Antibody Fv edits against a transposon 412 Pol polyprotein

The target was the retrovirus-related Pol polyprotein from transposon 412 of Trichonephila clavipes, possibly just one domain of it.

Target sequence: MVHKVTTPSTSSLDPWSDESVRKDQLADPEIKPIIEFKESSGEKPSWQDIAPFYPTTKRYWALWDSLHLRNGVLYRKWESDGGKTFKWQLIPPKDKSFNSP

Starting Fv, with each chain numbered sequentially: VH: EVQLQESGPSLVKPSQTLSLTCSVTGDSVSKRFWSWIRKFPGNKLEYMGYISNEGGATYHPSLKSRISITRDTSKNQYYLQLNSVTTEDTATYYCARKLADYWGQGTSVTVSS VL: DIVLTQSPATLSVTPGDSVSLSCRASQSLLISLHWYQQKSHESPRLLIKYAKVLDSGIPSRFSGSGSGTDFTLSINSVETEDFGMYFCQQTQDFPYTFGGGTKLEIK

This is the structural model for those sequences.
Amino acid sequence: MVHKVTTPSTSSLDPWSDESVRKDQLADPEIKPIIEFKESSGEKPSWQDIAPFYPTTKRYWALWDSLHLRNGVLYRKWESDGGKTFKWQLIPPKDKSFNSP
Amino acid sequence: EVQLQESGPSLVKPSQTLSLTCSVTGDSVSKRFWSWIRKFPGNKLEYMGYISNEGGATYHPSLKSRISITRDTSKNQYYLQLNSVTTEDTATYYCARKLADYWGQGTSVTVSS
Amino acid sequence: DIVLTQSPATLSVTPGDSVSLSCRASQSLLISLHWYQQKSHESPRLLIKYAKVLDSGIPSRFSGSGSGTDFTLSINSVETEDFGMYFCQQTQDFPYTFGGGTKLEIK
Repeated sequence: MVHKVTTPSTSSLDPWSDESVRKDQLADPEIKPIIEFKESSGEKPSWQDIAPFYPTTKRYWALWDSLHLRNGVLYRKWESDGGKTFKWQLIPPKDKSFNSP
Repeated sequence: EVQLQESGPSLVKPSQTLSLTCSVTGDSVSKRFWSWIRKFPGNKLEYMGYISNEGGATYHPSLKSRISITRDTSKNQYYLQLNSVTTEDTATYYCARKLADYWGQGTSVTVSS
Repeated sequence: DIVLTQSPATLSVTPGDSVSLSCRASQSLLISLHWYQQKSHESPRLLIKYAKVLDSGIPSRFSGSGSGTDFTLSINSVETEDFGMYFCQQTQDFPYTFGGGTKLEIK
């Protein structure tokens, strides 16, 4: 992970770094439970376990098999071009720091 | 069935290093996040830190200067090292899967001269 | 750090009584509050996750409620095996923290 230093060789500020994106995702209450279930058991929660969560969380739950943690960051693996290629789509948090262009 | 088992010394002298092992069966150390938690006399629990499925560790800020959590995926084990212990580190130490849905049996460690 | 305050510290009851244990947070946890039981000479056991979701295998006499800063664990008709320590834990912000516990004991 990059860090900010006022001296040259190790200084980096990157709001899109894996560490920064993970922090923003974990600050999003709709995403956080999905990450934590993947960190723990890794198995799709039952409907009974997920039913009390937000509607957006339940939509991610429905996509469970396509969601993966990569360096602690939640992505959706998506097939494109009729299964010829795969793309990793970041699950966007709504935290202000992530939305910085 | 996921099972965790702590092992290590029950007595450590002040200023020495406490080293504990967690052996995991029924799950893979490389696939999940894993924690160390301790319980002091008087029933106070402290979350010491965790290690990720990729080997990066996160530590309680008060312990960061003297704690290390590492793993050996070939042995399916992860480890706690706590340097420069004092009597205030006397506690029962637990390993646990993150979100603490599985706990080891705990190992009692006394720091005493 | 988020401080969790559990009350009462000790609760003395007769089997068959229904009880409620309180956990109050110093700042909002949303729903990231979990409850554990620890009986004498045993490891903690997860009872309830995310304030109100019963963990697998936990008897239905246990239930959780609350959100934000005020959370309650309820036990409907306490059984003799329920006596022991109960802890709440927050996972909203690292470092994760535990409450000081409530001892449930026989009257």

All structures and shifts in binding described here came from computation, and none was measured.

The first variant put asparagine in place of VH Arg97 and phenylalanine in place of VH Asp101. The arginine had rested against target Ser40 and Ser41, while the aspartate only grazed Ser40. Together the edits left predicted affinity about the same, so the starting design remained the running best. Asn97 hydrogen-bonded to the backbone of target Ser40, VH Arg32 lost its own bond there, and Phe101 found no lasting partner. VL Lys49 and Val53 gained packing against target Asp49 and Pro52, respectively, so gains and losses may have cancelled.

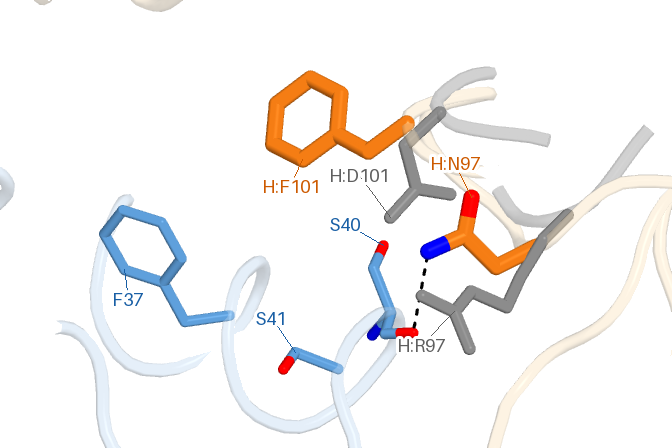
VH Asn97 and Phe101 near target Phe37, Ser40 and Ser41, with old side chains in gray, new ones in orange and target residues in blue. Here and below, any dashes link polar atoms that lie close in one sampled model; the text counts only contacts that most of the models share.

Next came asparagine in place of VH Arg32 and glutamine in place of VH Arg97. Arg32 had hydrogen-bonded to the backbone of target Ser40 and Ser41, the same serines that Arg97 leaned on. The result was predicted to be a far looser binder than the running best. It could not be placed reliably on the target, leaving no new contacts to read. Since Arg97 had already been replaced without net harm, Arg32 was the likelier cause, though this pair could not establish that.

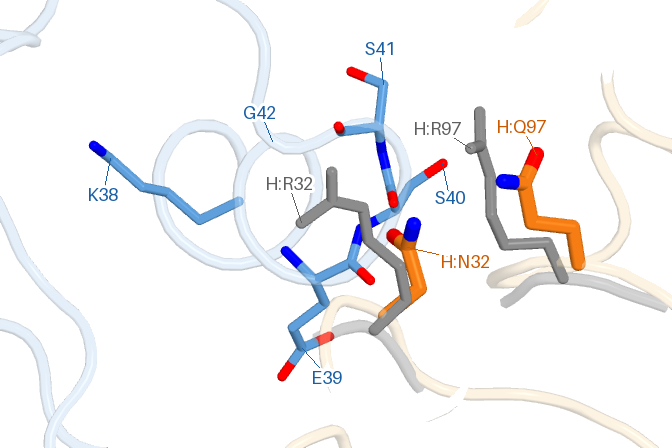
VH Asn32 and Gln97 overlaid on the earlier design's pose, beside target Glu39, Ser40 and Ser41.

Aspartate in place of VH Glu54 was paired with phenylalanine in place of VL Val53. The glutamate had hydrogen-bonded to the backbone of target Asn71, and the valine had sat against target Asp49. Modelled binding showed a large regression from the running best, and no trustworthy complex emerged. The shorter acid may have fallen out of reach of its partner, or the ring may have crowded the valine's site.

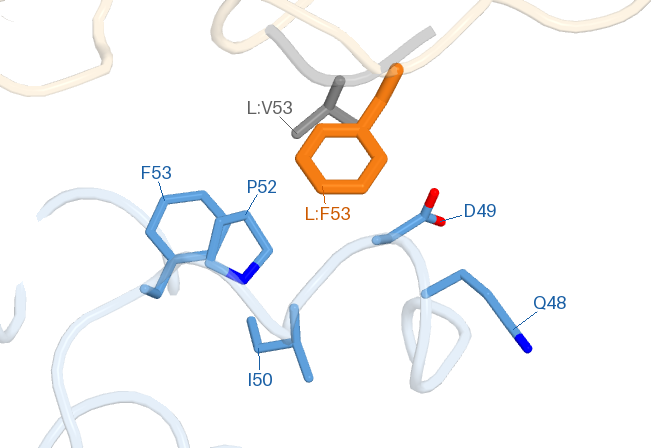
Phenylalanine in place of VL Val53, with target Asp49, Pro52 and Phe53.

Another variant had leucine in place of VH Phe33 and proline in place of VL Val53. Phe33 had packed against target Glu39 and shared a backbone-to-backbone hydrogen bond with it, while Val53 touched target Asp49. Judged against the running best, the predicted hold was far looser. The binding geometry was uncertain. Leucine could in principle keep a backbone bond, so loss of the ring or a proline-induced change in loop shape seemed more plausible causes.

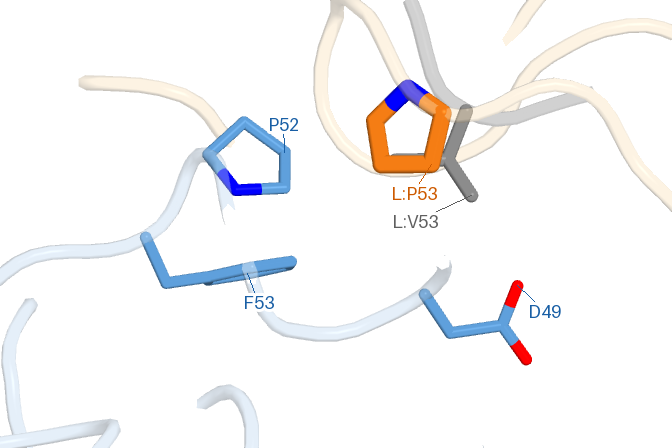
Proline in place of VL Val53, with target Asp49, Pro52 and Phe53.

Tyrosine in place of VH Arg32 was then tried alone, replacing the side chain that bonded to the backbone of target Ser40 and Ser41. Binding was expected to fall sharply relative to the running best. No dependable structure showed where the tyrosine went. Arginine's flexible reach and hydrogen-bond donors suit exposed backbone carbonyls, and a rigid phenol probably could not imitate them.

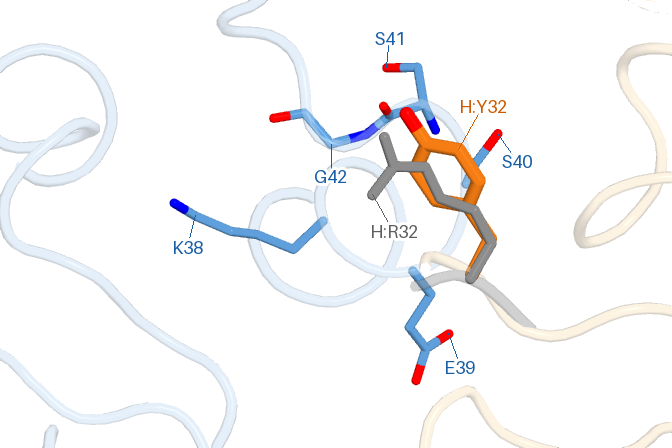
Tyrosine in place of VH Arg32, overlaid on the earlier design's pose near target Lys38 through Gly42.

Methionine in place of VL Tyr50 changed a residue that had lain against target Pro33, Phe37 and Phe53 and hydrogen-bonded to target Glu36. Predicted affinity went down steeply, and the Fv had no well-defined position on the target. Methionine is hydrophobic but offers neither a flat ring nor a hydroxyl, and this patch probably made use of both.

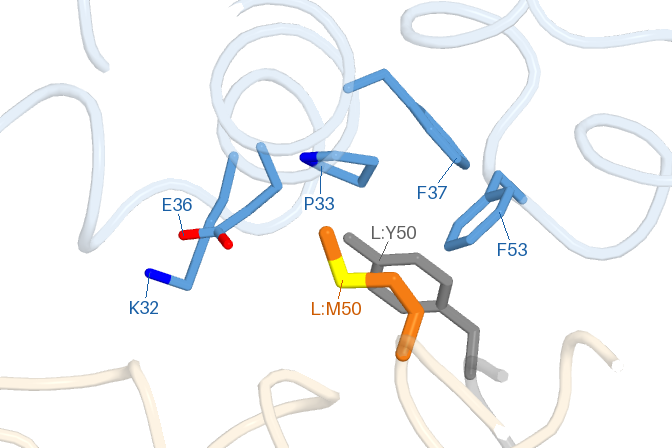
Methionine in place of VL Tyr50, with target Pro33, Glu36, Phe37 and Phe53.

The next variant combined aspartate in place of VL Tyr50 with isoleucine in place of VL Lys52. The tyrosine had covered the patch just described, and the lysine had touched target Pro52. These edits severely compromised predicted affinity. Without a credible complex the reason remained an inference, but aspartate would strip away aromatic packing and bring a negative charge near target Glu36. The isoleucine's share was unknown.

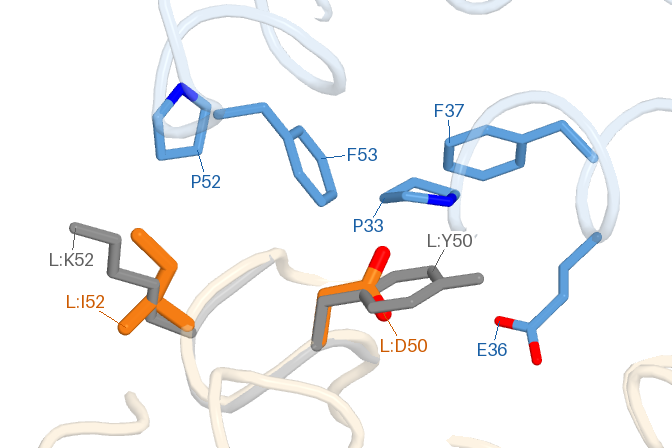
VL Asp50 and Ile52 overlaid on the earlier design's pose, with target Glu36, Phe37, Pro52 and Phe53.

Methionine went in place of both VH Leu99 and VL Lys52. The leucine had contacted target Glu36 and Ser40, and the lysine target Pro52. This Fv was computed to be a looser binder than the running best. Its placement was too uncertain for contacts to explain the loss, and neither edit could be singled out.

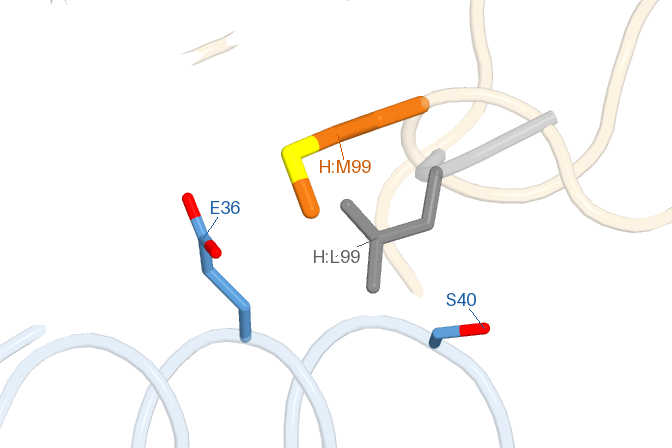
Methionine in place of VH Leu99, overlaid on the earlier design's pose beside target Glu36 and Ser40.

Asparagine in place of VL Ser32 altered a CDR-L1 residue that had only brushed target Lys32. Predicted binding improved on the running best, and the edit was carried forward. Asn32 now packed against that lysine. The slightly longer side chain probably closed a gap while staying polar enough for a charged neighbour.

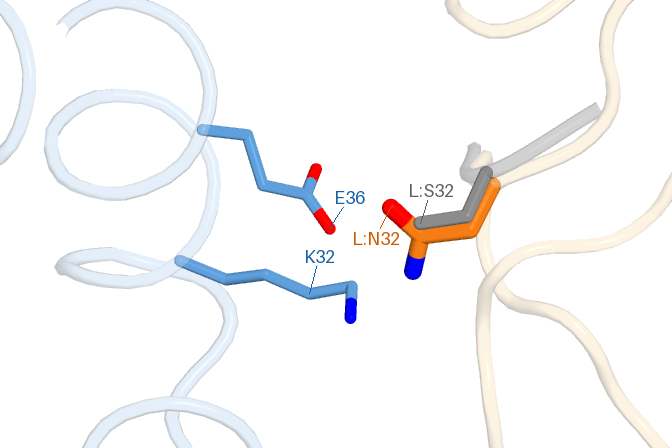
Asparagine in place of VL Ser32, with target Lys32 and Glu36.

On that background came arginine in place of VL Lys49, a framework residue that had formed a salt bridge with target Asp49. Compared with the running best, the modelled grip was looser. The arginine made no such bridge and only skimmed target Phe37. Positive charge alone was apparently insufficient, perhaps because the broader guanidinium group could not sit where lysine's amine had.

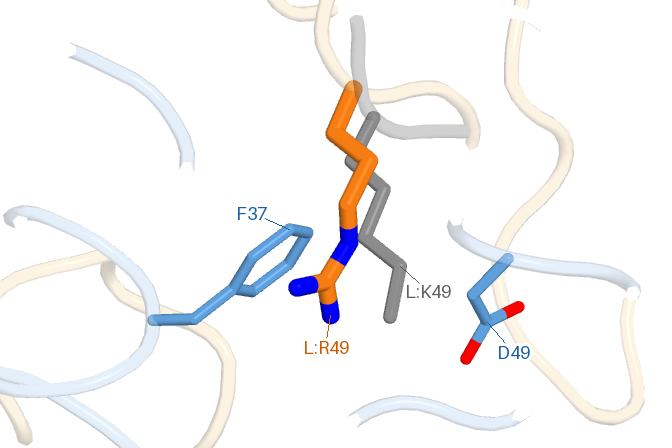
Arginine in place of VL Lys49, with target Phe37 and Asp49.

Isoleucine in place of VH Arg32 followed. In the running best, the arginine both packed against target Ser40 and Ser41 and bonded to their backbone. Binding was expected to decrease greatly, and no reliable arrangement was found. Taken with the tyrosine result, this suggested that hydrophobic bulk could not stand in for a long, charged side chain on this polar surface.

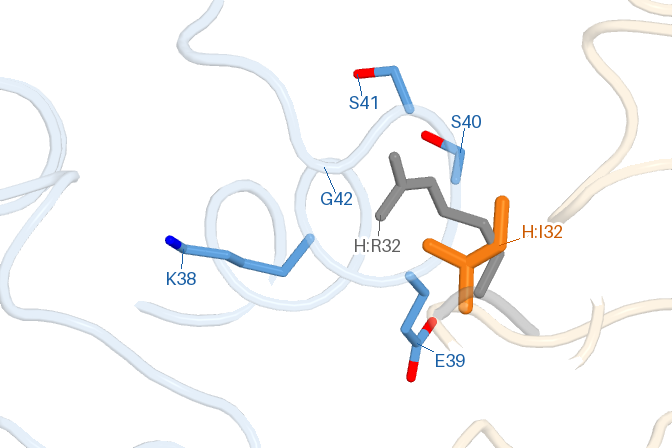
Isoleucine in place of VH Arg32, overlaid on the earlier design's pose near target Glu39, Ser40 and Ser41.

Threonine in place of VL Lys49 was tested with lysine in place of VL Thr91. Lys49 had paired with target Asp49, and the backbone of Thr91 had hydrogen-bonded to target Lys32. Computed affinity came out far below the running best, with the bound geometry unresolved. Threonine could not supply the salt bridge, and the new lysine may have repelled target Lys32, but the effects were not separable.

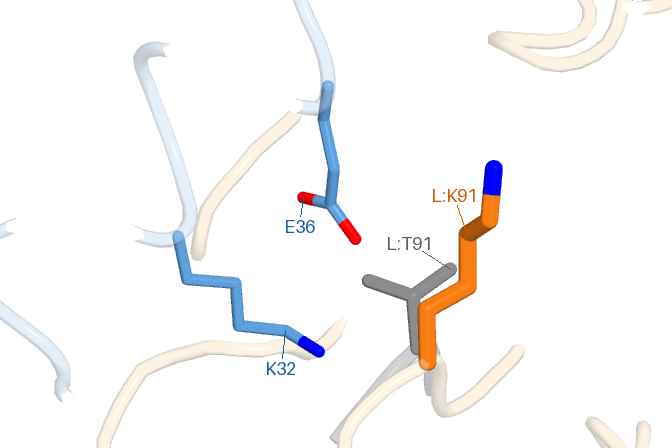
Lysine in place of VL Thr91, with target Lys32 and Glu36.

Phenylalanine in place of VL Tyr50 came next. In the running best, the tyrosine hydrogen-bonded to target Glu36 and lay against target Phe37 and Phe53. The edit weakened predicted affinity. The new ring packed against target Pro33, Glu36, Phe37 and Phe53, and VL Lys49 picked up contact with Phe37, but the hydrogen bond was gone. Extra packing apparently did not repay the lost hydroxyl. The drop was milder than with methionine earlier, suggesting that the ring mattered too.

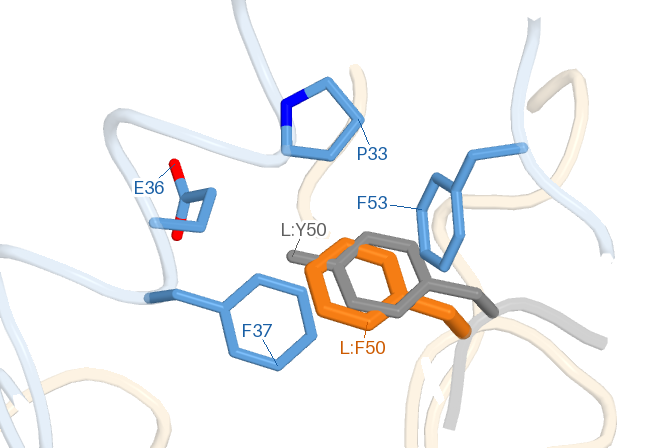
Phenylalanine in place of VL Tyr50, with target Pro33, Glu36, Phe37 and Phe53.

Leucine in place of VH Ala100 was combined with isoleucine in place of VL Val53. The alanine had made no persistent target contact, while the valine touched target Asp49 and Pro52. The prediction was an improvement on the running best, and both edits were kept. Ile53 retained the valine's contacts and also reached target Phe53. Leu100 had no steady partner on the target, although the backbone of neighbouring VH Leu99 gained a hydrogen bond to target Ser40. Better filling by isoleucine, a subtle shift in CDR-H3, or both could have been responsible.

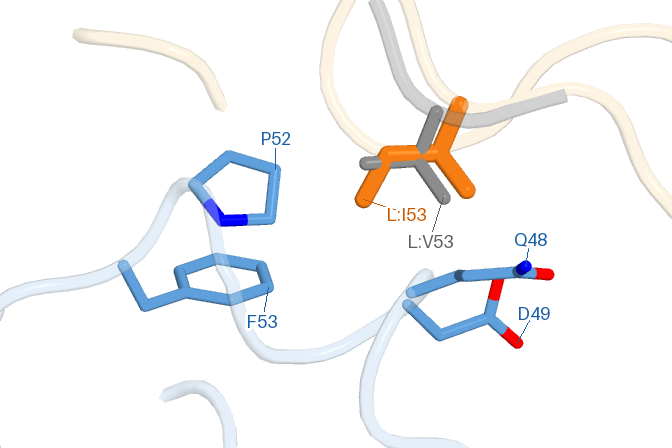
Isoleucine in place of VL Val53, with target Asp49, Pro52 and Phe53.

Methionine in place of VH Leu99 was then paired with arginine in place of VL Ile31. The leucine had packed against target Glu36, Phe37 and Ser40, and the isoleucine against target Phe53. Judged against the running best, the predicted hold was firmer, and both edits were adopted. Arg31 spanned target Pro52 and Phe53. Met99 no longer packed against Ser40 but kept the backbone bond to it, along with the Glu36 and Phe37 contacts. VH Arg32 lost its hydrogen bonds to the backbone of target Ser40 and Ser41, and VH Arg97 lost a bond to Ser40. Wider coverage by Arg31 may have outweighed those losses, though neither edit was isolated. Met99 had now appeared in both a loss and a gain, so its partner edit or background probably mattered.

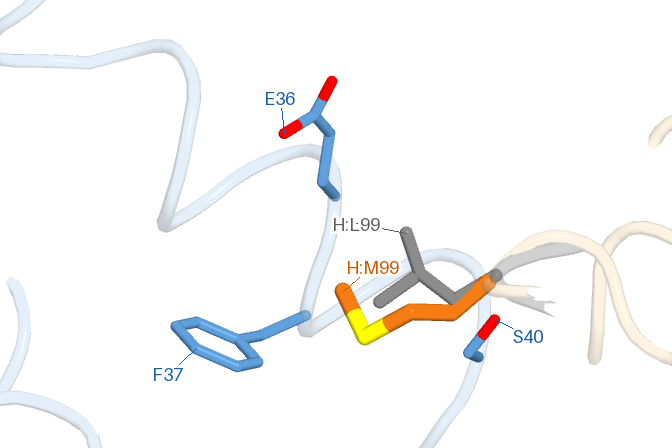
Methionine in place of VH Leu99, with target Glu36, Phe37 and Ser40.

That variant was the best overall and was predicted to bind far better than the start, in a confidently modelled complex. It carried VH Met99 and Leu100 with VL Arg31, Asn32 and Ile53.

Final Fv: VH: EVQLQESGPSLVKPSQTLSLTCSVTGDSVSKRFWSWIRKFPGNKLEYMGYISNEGGATYHPSLKSRISITRDTSKNQYYLQLNSVTTEDTATYYCARKMLDYWGQGTSVTVSS VL: DIVLTQSPATLSVTPGDSVSLSCRASQSLLRNLHWYQQKSHESPRLLIKYAKILDSGIPSRFSGSGSGTDFTLSINSVETEDFGMYFCQQTQDFPYTFGGGTKLEIK

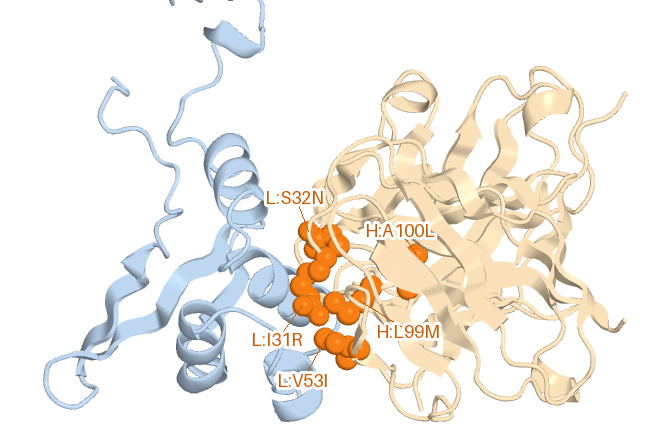
The whole final complex, with the target in pale blue, the binder in pale orange and side chains that differ from the start as orange spheres.

For this target, the predictions favored tyrosine at VL 50, with its ring on target Phe37 and Phe53 and its hydroxyl on Glu36, and lysine at VL 49 to pair with target Asp49. They also favored arginine at VH 32 beside target Ser40 and Ser41. Its hydrogen bonds were absent from the final model, so its reach, packing or charge may have counted for more. VH Phe33 and Lys98 at target Glu39, VH Glu54 at target Asn71, VH Tyr50 at target Arg22 and VL Thr91 at target Lys32 also took part, but none was tested alone.

Around those anchors, the predictions favored somewhat longer side chains. The clearest case was asparagine at VL 32 against target Lys32. Isoleucine at VL 53 and arginine at VL 31, both over target Pro52 and Phe53, were favored within paired edits, while VH 97 and 101 tolerated a joint change. The predictions argued against replacing VH Arg32, VL Lys49 or VL Tyr50, even with close relatives at the latter two. With less certainty, because other edits came along, they also disfavored phenylalanine or proline at VL 53 and a positive charge at VL 91.